The target is a C-type lectin from Pristionchus, possibly a single domain of the protein.

Target sequence: MQTLSLLAVLASVAAACEWGWEKYKGSCYRLQSRTNTWTIHNFECVYEGGTLASIKSEGENEFIRRLAHGRDVYIGGASFGYSWEWADHSSFYGYSNWADESESYPPRGKPCISMNSYGQWEAHCCANPPRAAVCVRRW

Starting nanobody (VHH), numbered sequentially along the chain: QVQLQESGGGLVQAGGSLRLSCAASGNISGIGNMGWYRQAPGKEREFVAGILGSVTAYADSVKGRFTISRDNAKNTVYLQMNSLKPEDTAVYYCAAVQSETREVYWGQGTQVTVSS

The predicted pose of the binder on its target:
Amino acid sequence: MQTLSLLAVLASVAAACEWGWEKYKGSCYRLQSRTNTWTIHNFECVYEGGTLASIKSEGENEFIRRLAHGRDVYIGGASFGYSWEWADHSSFYGYSNWADESESYPPRGKPCISMNSYGQWEAHCCANPPRAAVCVRRW
Amino acid sequence: QVQLQESGGGLVQAGGSLRLSCAASGNISGIGNMGWYRQAPGKEREFVAGILGSVTAYADSVKGRFTISRDNAKNTVYLQMNSLKPEDTAVYYCAAVQSETREVYWGQGTQVTVSS
Repeated sequence: MQTLSLLAVLASVAAACEWGWEKYKGSCYRLQSRTNTWTIHNFECVYEGGTLASIKSEGENEFIRRLAHGRDVYIGGASFGYSWEWADHSSFYGYSNWADESESYPPRGKPCISMNSYGQWEAHCCANPPRAAVCVRRW
Repeated sequence: QVQLQESGGGLVQAGGSLRLSCAASGNISGIGNMGWYRQAPGKEREFVAGILGSVTAYADSVKGRFTISRDNAKNTVYLQMNSLKPEDTAVYYCAAVQSETREVYWGQGTQVTVSS
């Protein structure tokens, strides 16, 4: 009769994010608090088992805003040509939260996306100023 | 689901060249975010070079000496390492991101040793 609690504990541990990562709806997120370029952050996220965060819903956007603790952070959006793409190559179609909707078309010279303290997306240079960033690992 | 196999490591004298390969196999559809990392004895693993779509990036310590390239037909990424220095001695690891699952895969690593 006492074996059920051990199996429940093992199942619970298997579903948890690793220490230092925060869970939201089946994914794990981490603030990269040291400032760096967008590109270096992406490959540091890959080292950690993820990518720079793609954002697919208002709820995910709000979770990431809170994780950033009022800092401007790079997220996984970048322009590799005429359109925005996510670093994980998932579809960019759908949810967006642009501070200035005209930036939904990538402005010249600003090929990287950051999130401001209000959770809104802004196009910026990928290197200046260097920023913190948010990584995601999907399950 | 995805296996990465590094090759091309070995022993080379300072000033020499090596070319590393990382071949992806298994469920490789949508792999486009790939990179090279290295770990020297007693040091943390560090980023070396990466390719994401058509964009490449390099660590400052290797800029101008190393070139990353990709053969999409073979799902293979190459790291051409020129003007090698003893400081480049490390195990070199390949990583790739699978776009459908967004999972990151690692190879087993290949040793590069640069003698002075």

None of these binders has been made or tested, so every structure and binding effect below is a prediction.

With M34Y, the binder ends up with weaker predicted binding. In the parent, here the starting design, M34 of CDR1 only grazes the target's F43. The tyrosine variant cannot be placed on the target with confidence, so its contacts are unknown, but a bulky ring may be too much for this position.

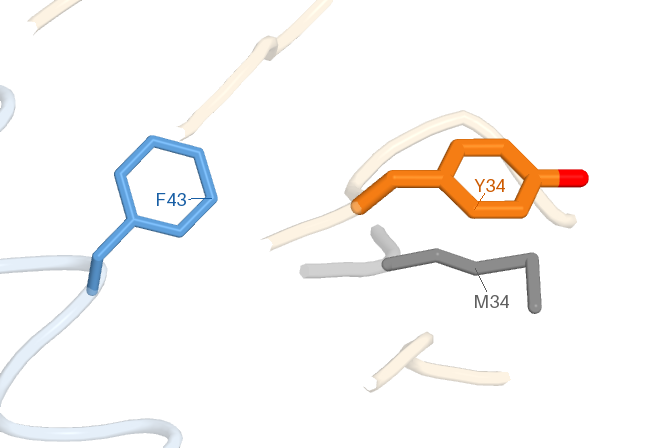
M34Y beside the target's F43, with the old side chain in gray, the new one in orange and the target in blue. Throughout, dashed lines are the polar contacts of just the one model drawn; some don't hold up in repeat predictions, and the text doesn't count them.

L52P comes out as a large loss for predicted binding. The parent's L52, in CDR2, rests against the target's W38, F80, A87 and H89, a mostly aromatic patch. The variant has no reliable modelled pose. Proline reaches less far than leucine and constrains the backbone, so it may both underfill the patch and distort the loop.

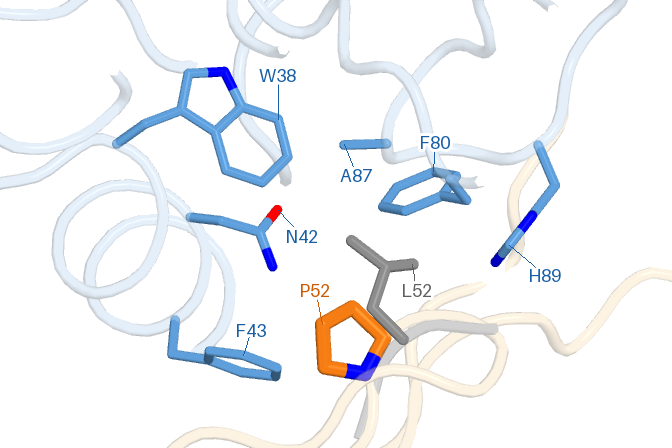
L52P laid onto the parent's pose, with the target's W38, F43, F80, A87 and H89.

For the binder carrying L52Y, the modelled association with the target is disfavored relative to the parent. Again, no dependable pose emerges. Tyrosine might seem a natural partner for the target's W38 and F80, but its long, flat, hydroxyl-tipped side chain probably fits the space less well than leucine.

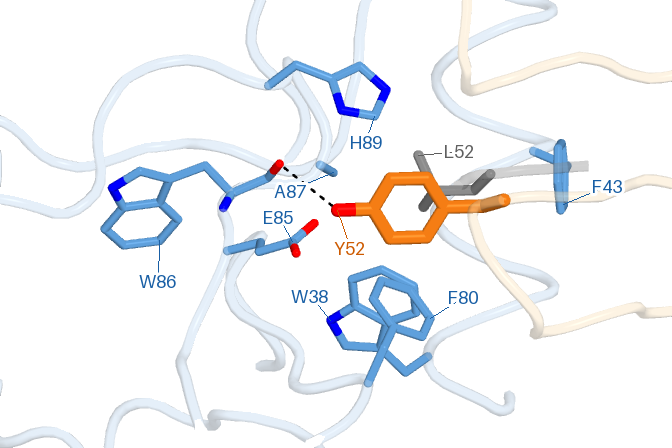
L52Y with the target's W38, F43, F80, A87 and H89.

The N33D variant looks like a much worse binder than the parent in the prediction. N33, in CDR1, hydrogen-bonds to the backbone of the target's A87, and the variant's own placement is uncertain. Aspartate is about the same size but is negatively charged and cannot donate a hydrogen bond, which would be costly if the partner is a backbone carbonyl.

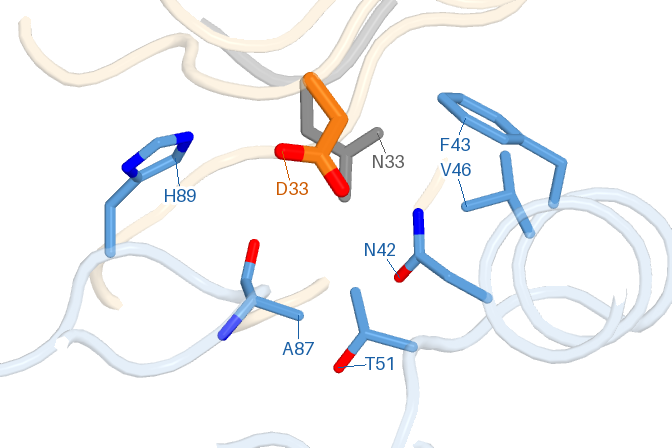
N33D laid onto the parent's pose, near the target's N42, A87 and H89.

As for L52I, the binder is predicted to bind far better. Isoleucine keeps leucine's contacts with the target's W38, F80, A87 and H89 and also reaches F43. Nearby, the binder's N33 now lies against the target's H89 and forms a backbone hydrogen bond with it. The two side chains are isomers, so the gain probably comes from shape, with a branch closer to the backbone fitting the patch more snugly. This variant becomes the parent.

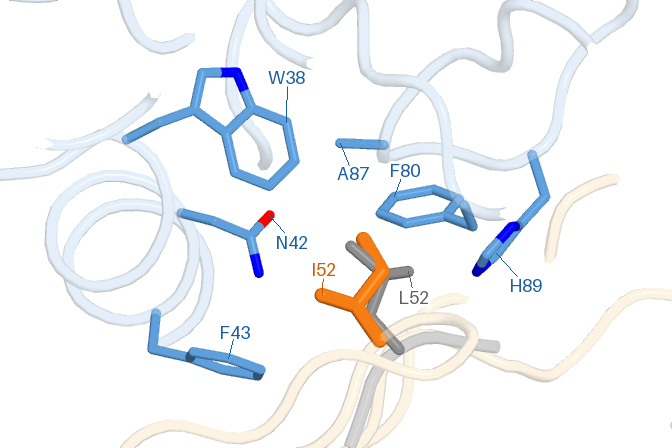
L52I among the target's W38, F43, F80, A87 and H89.

In the model, G32S is neutral for binding. Serine gives this CDR1 position real contact with the target's H89, which glycine only brushes, and the binder's A57 picks up the target's I40. However, the binder's N33 loses its hydrogen bond and packing with H89, and its V104 loses the target's G50. The changes appear to cancel, and the substitution is not kept.

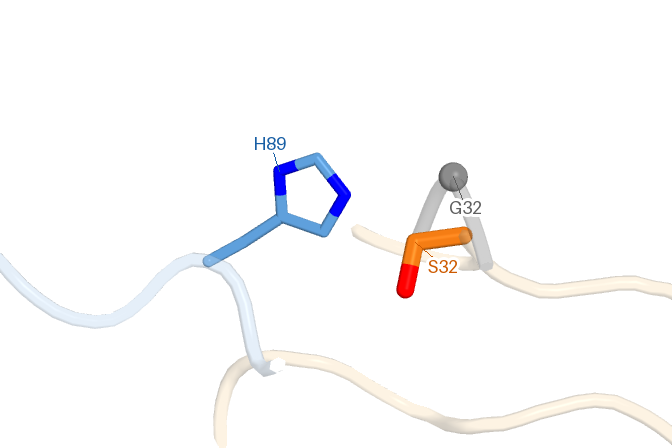
G32S next to the target's H89.

With S54Y, the computed association is on par with the parent's. S54, in CDR2, hydrogen-bonds to the backbone of the target's F80, whereas tyrosine leans against that residue instead. A polar contact seems to be traded for packing of similar worth. The parent keeps serine.

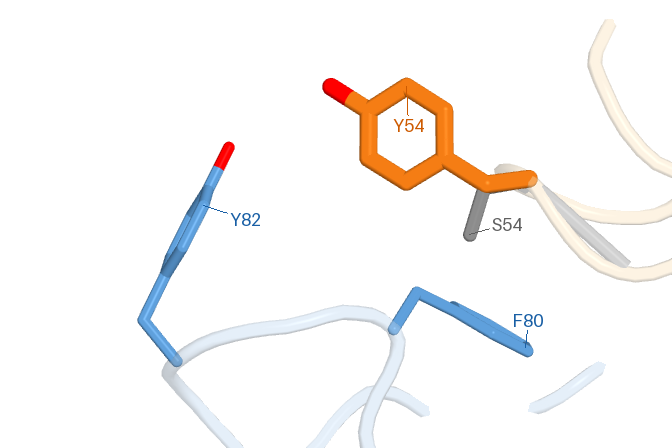
S54Y with the target's F80 and Y82.

The M34T variant looks like a better binder than the parent in the model. Threonine, like methionine, has only marginal contact with the target's F43, and the differences lie elsewhere. The binder's V97, in CDR3, gains packing and a backbone hydrogen bond with the target's H89, while its N33 gives up the same kinds of contact. A small, β-branched residue may let the loops settle more favorably around H89. M34T is carried forward alongside L52I.

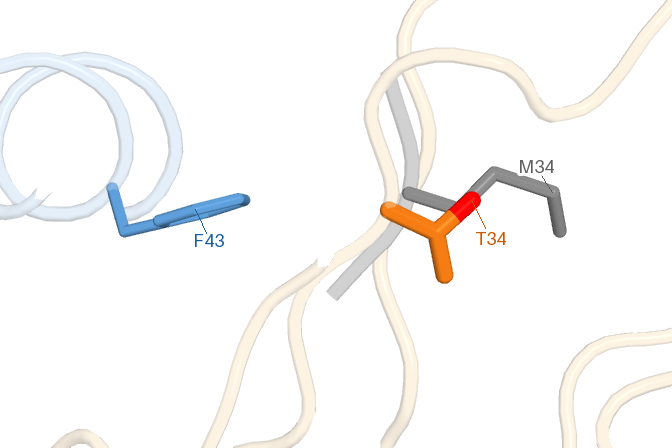
M34T near the target's F43.

Q98T leaves predicted binding about where it was. Both glutamine and threonine at this CDR3 position sit just at the edge of the target's D88 and H89, so there seems to be little to gain or lose. The binder's R102 stops packing against the target's R138, at no evident cost. The parent is unchanged.

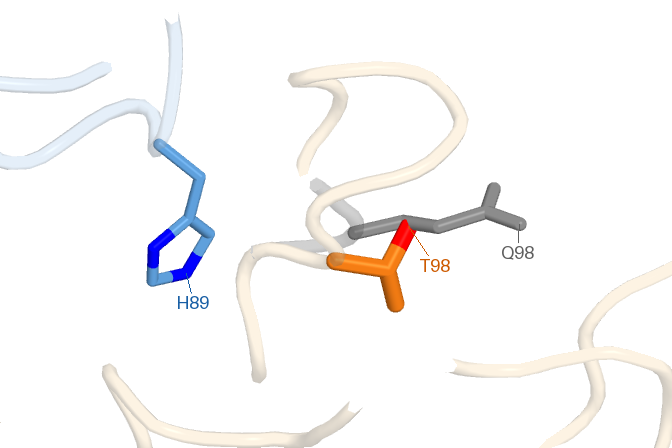
Q98T near the target's H89.

R102W registers as a loss for predicted binding. R102, in CDR3, forms a salt bridge with the target's D88 and lies against R138, close to the positive charges of both R138 and K56. Tryptophan removes that repulsion and touches the target's D88, S90 and R138, but cannot pair with an acid. The binder's V97 also loses its contact with D88 and its backbone hydrogen bond to H89, suggesting that the bulky ring unsettles the loop.

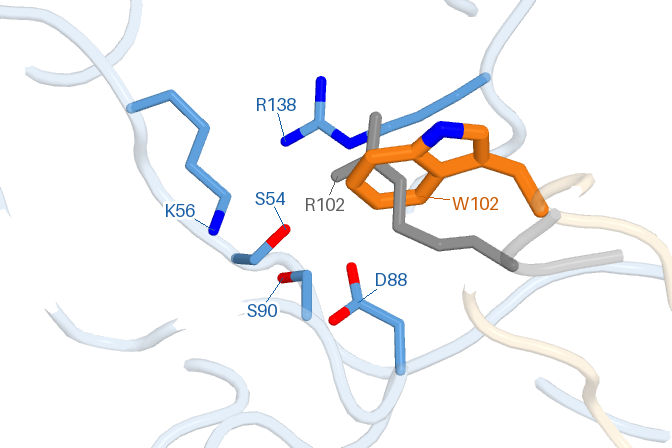
R102W with the target's K56, D88, S90 and R138.

For the binder carrying G50M, association is predicted to be strongly disfavored relative to the parent. The binder's G50, at the start of CDR2, only skims the target's F43, and the methionine variant yields no trustworthy pose. Slight contact need not mean spare room: a long side chain here may crowd F43 or the binder's own neighboring residues.

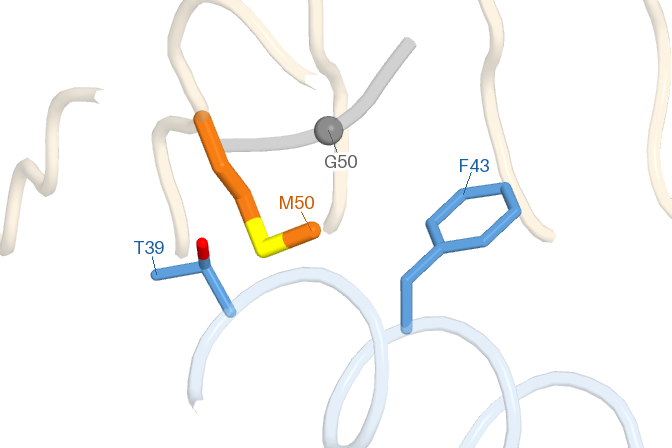
G50M with the target's T39 and F43.

The T34Q variant is expected to be a worse binder than the parent. Glutamine makes no more of the target's F43 than threonine does. Packing and the backbone hydrogen bond with the target's H89 pass from the binder's V97 back to N33, the arrangement seen with methionine. Since methionine, tyrosine and glutamine all trail threonine, the position seems to prefer a compact side chain. T34 stays.

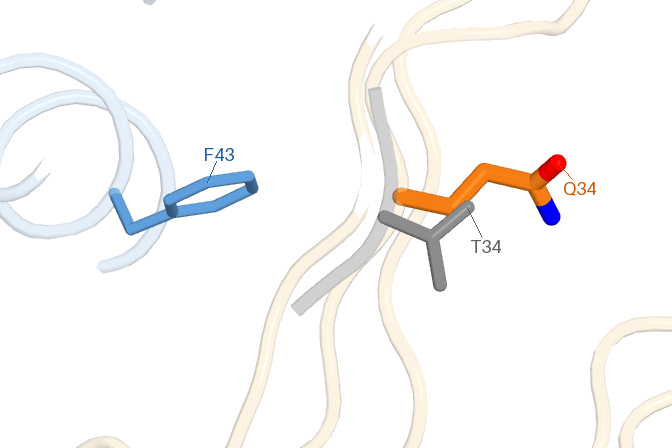
T34Q near the target's F43.

As for R102K, the binder is predicted to bind about as well as before. Lysine touches the target's D88 and S90, with neither arginine's salt bridge nor its close approach to the target's positive K56 and R138. The lost attraction and the relieved repulsion may offset each other. Unlike tryptophan, lysine also leaves the contacts of the binder's V97 intact, so a flexible, positive side chain may matter more than the salt bridge itself. The parent retains arginine.

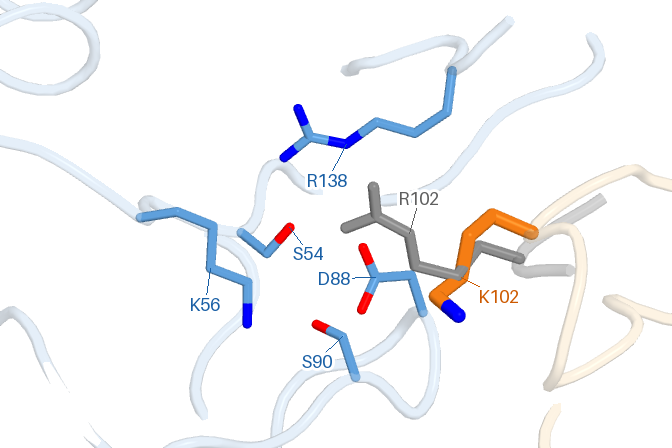
R102K with the target's K56, D88, S90 and R138.

V55F counts as a gain for predicted binding. In the parent, V55 of CDR2 contacts the target's T39 and F80. Phenylalanine gives up T39, keeps F80 and extends to W38, A78, P111, C112 and C126. The ring likely covers a largely nonpolar surface that valine is too short to reach. V55F joins M34T and L52I in the parent.

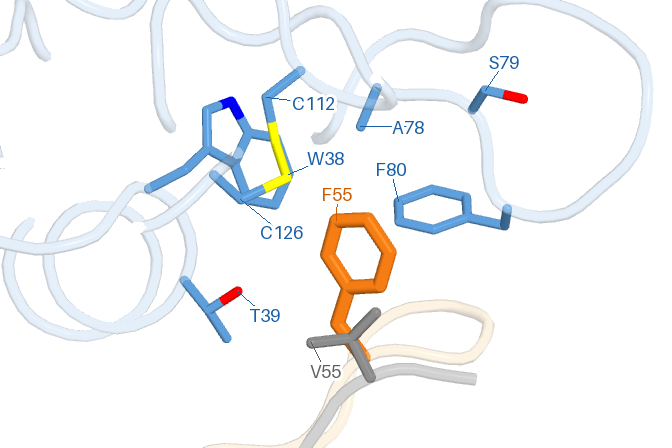
V55F with the target's W38, T39, A78, F80, C112 and C126.

With I52R, the modelled association is heavily disfavored relative to the parent. Arginine makes a salt bridge with the target's E85 and hydrogen bonds to H89 and the W86 backbone, and it still touches F80. But isoleucine's packing against the target's W38, F43 and A87 is gone, as are the hydrogen bonds from the binder's S54 to F80 and from its V97 to H89. The new polar contacts apparently cannot make up for vacating the hydrophobic patch.

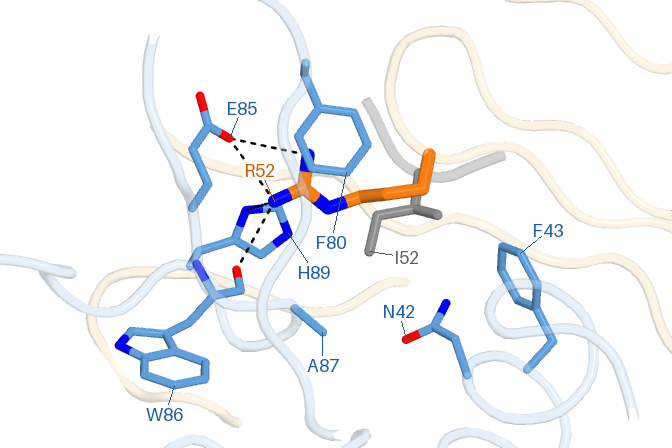
I52R with the target's F43, F80, E85, W86, A87 and H89.

In the prediction, the I51V variant looks like neither a better nor a worse binder than the parent. Either residue at this CDR2 position makes only glancing contact with the target's F43. Valine is just one carbon smaller and similarly branched, so it probably serves the same structural role. I51 is retained.

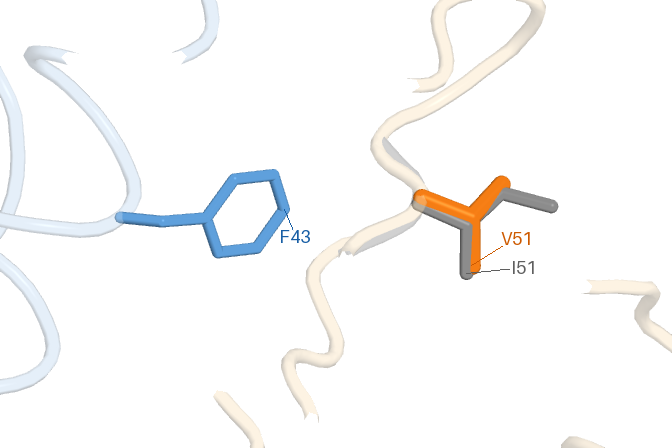
I51V near the target's F43.

With S99T, the binder ends up with much the same predicted binding. Serine and threonine at this CDR3 position both rest against the target's H89, and the added methyl group finds no new partner. The substitution is not carried forward.

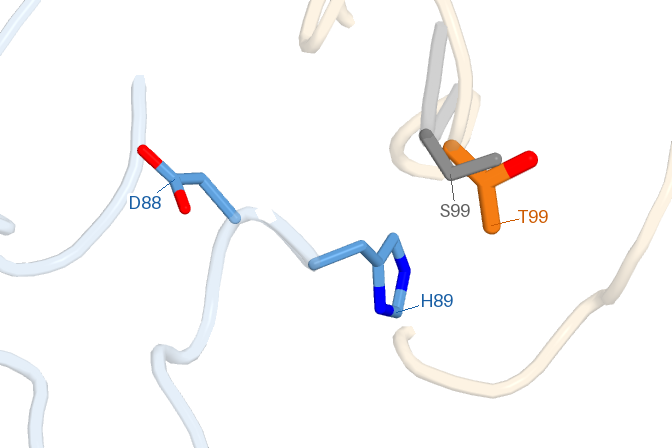
S99T with the target's D88 and H89.

The best design overall is M34T/L52I/V55F. It is predicted to bind far better than the starting nanobody, and its interface is modelled with confidence.

Final sequence: QVQLQESGGGLVQAGGSLRLSCAASGNISGIGNTGWYRQAPGKEREFVAGIIGSFTAYADSVKGRFTISRDNAKNTVYLQMNSLKPEDTAVYYCAAVQSETREVYWGQGTQVTVSS

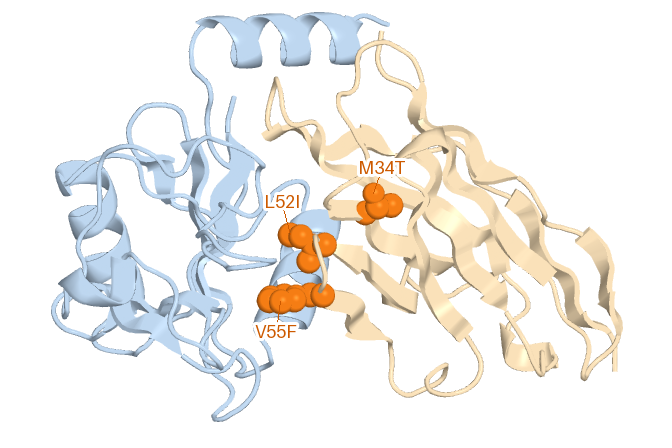
The whole final complex, with the target in pale blue, the binder in pale orange and the side chains that differ from the start as orange spheres.

The predictions favor a binder that covers the nonpolar surface around the target's W38, F43 and F80 with well-fitted CDR2 side chains. Binder position 52 does best with isoleucine, well ahead of leucine, while position 55 benefits from a phenylalanine that reaches toward the target's P111, C112 and C126.

Around the target's A87, D88 and H89, the models favor polar contacts. The binder's N33 hydrogen-bonds to the target's N42 and the A87 backbone, and its V97 forms a backbone hydrogen bond with H89, an arrangement that accompanies the compact threonine at position 34. Arginine and lysine do about equally well at binder position 102, opposite the target's D88.

The framework contributes too. The binder's Y37, R45 and W106 gather around the target's Y47, and its F47 lies against the target's I40 and F43, though none of these positions is varied here. Binder positions 32, 51, 54, 98 and 99 tolerate the substitutions tried without a clear gain.

For predicted binding, the things to avoid are proline, tyrosine or arginine at binder position 52, aspartate at 33, long or bulky side chains at 34, methionine in place of glycine at 50, and tryptophan at 102.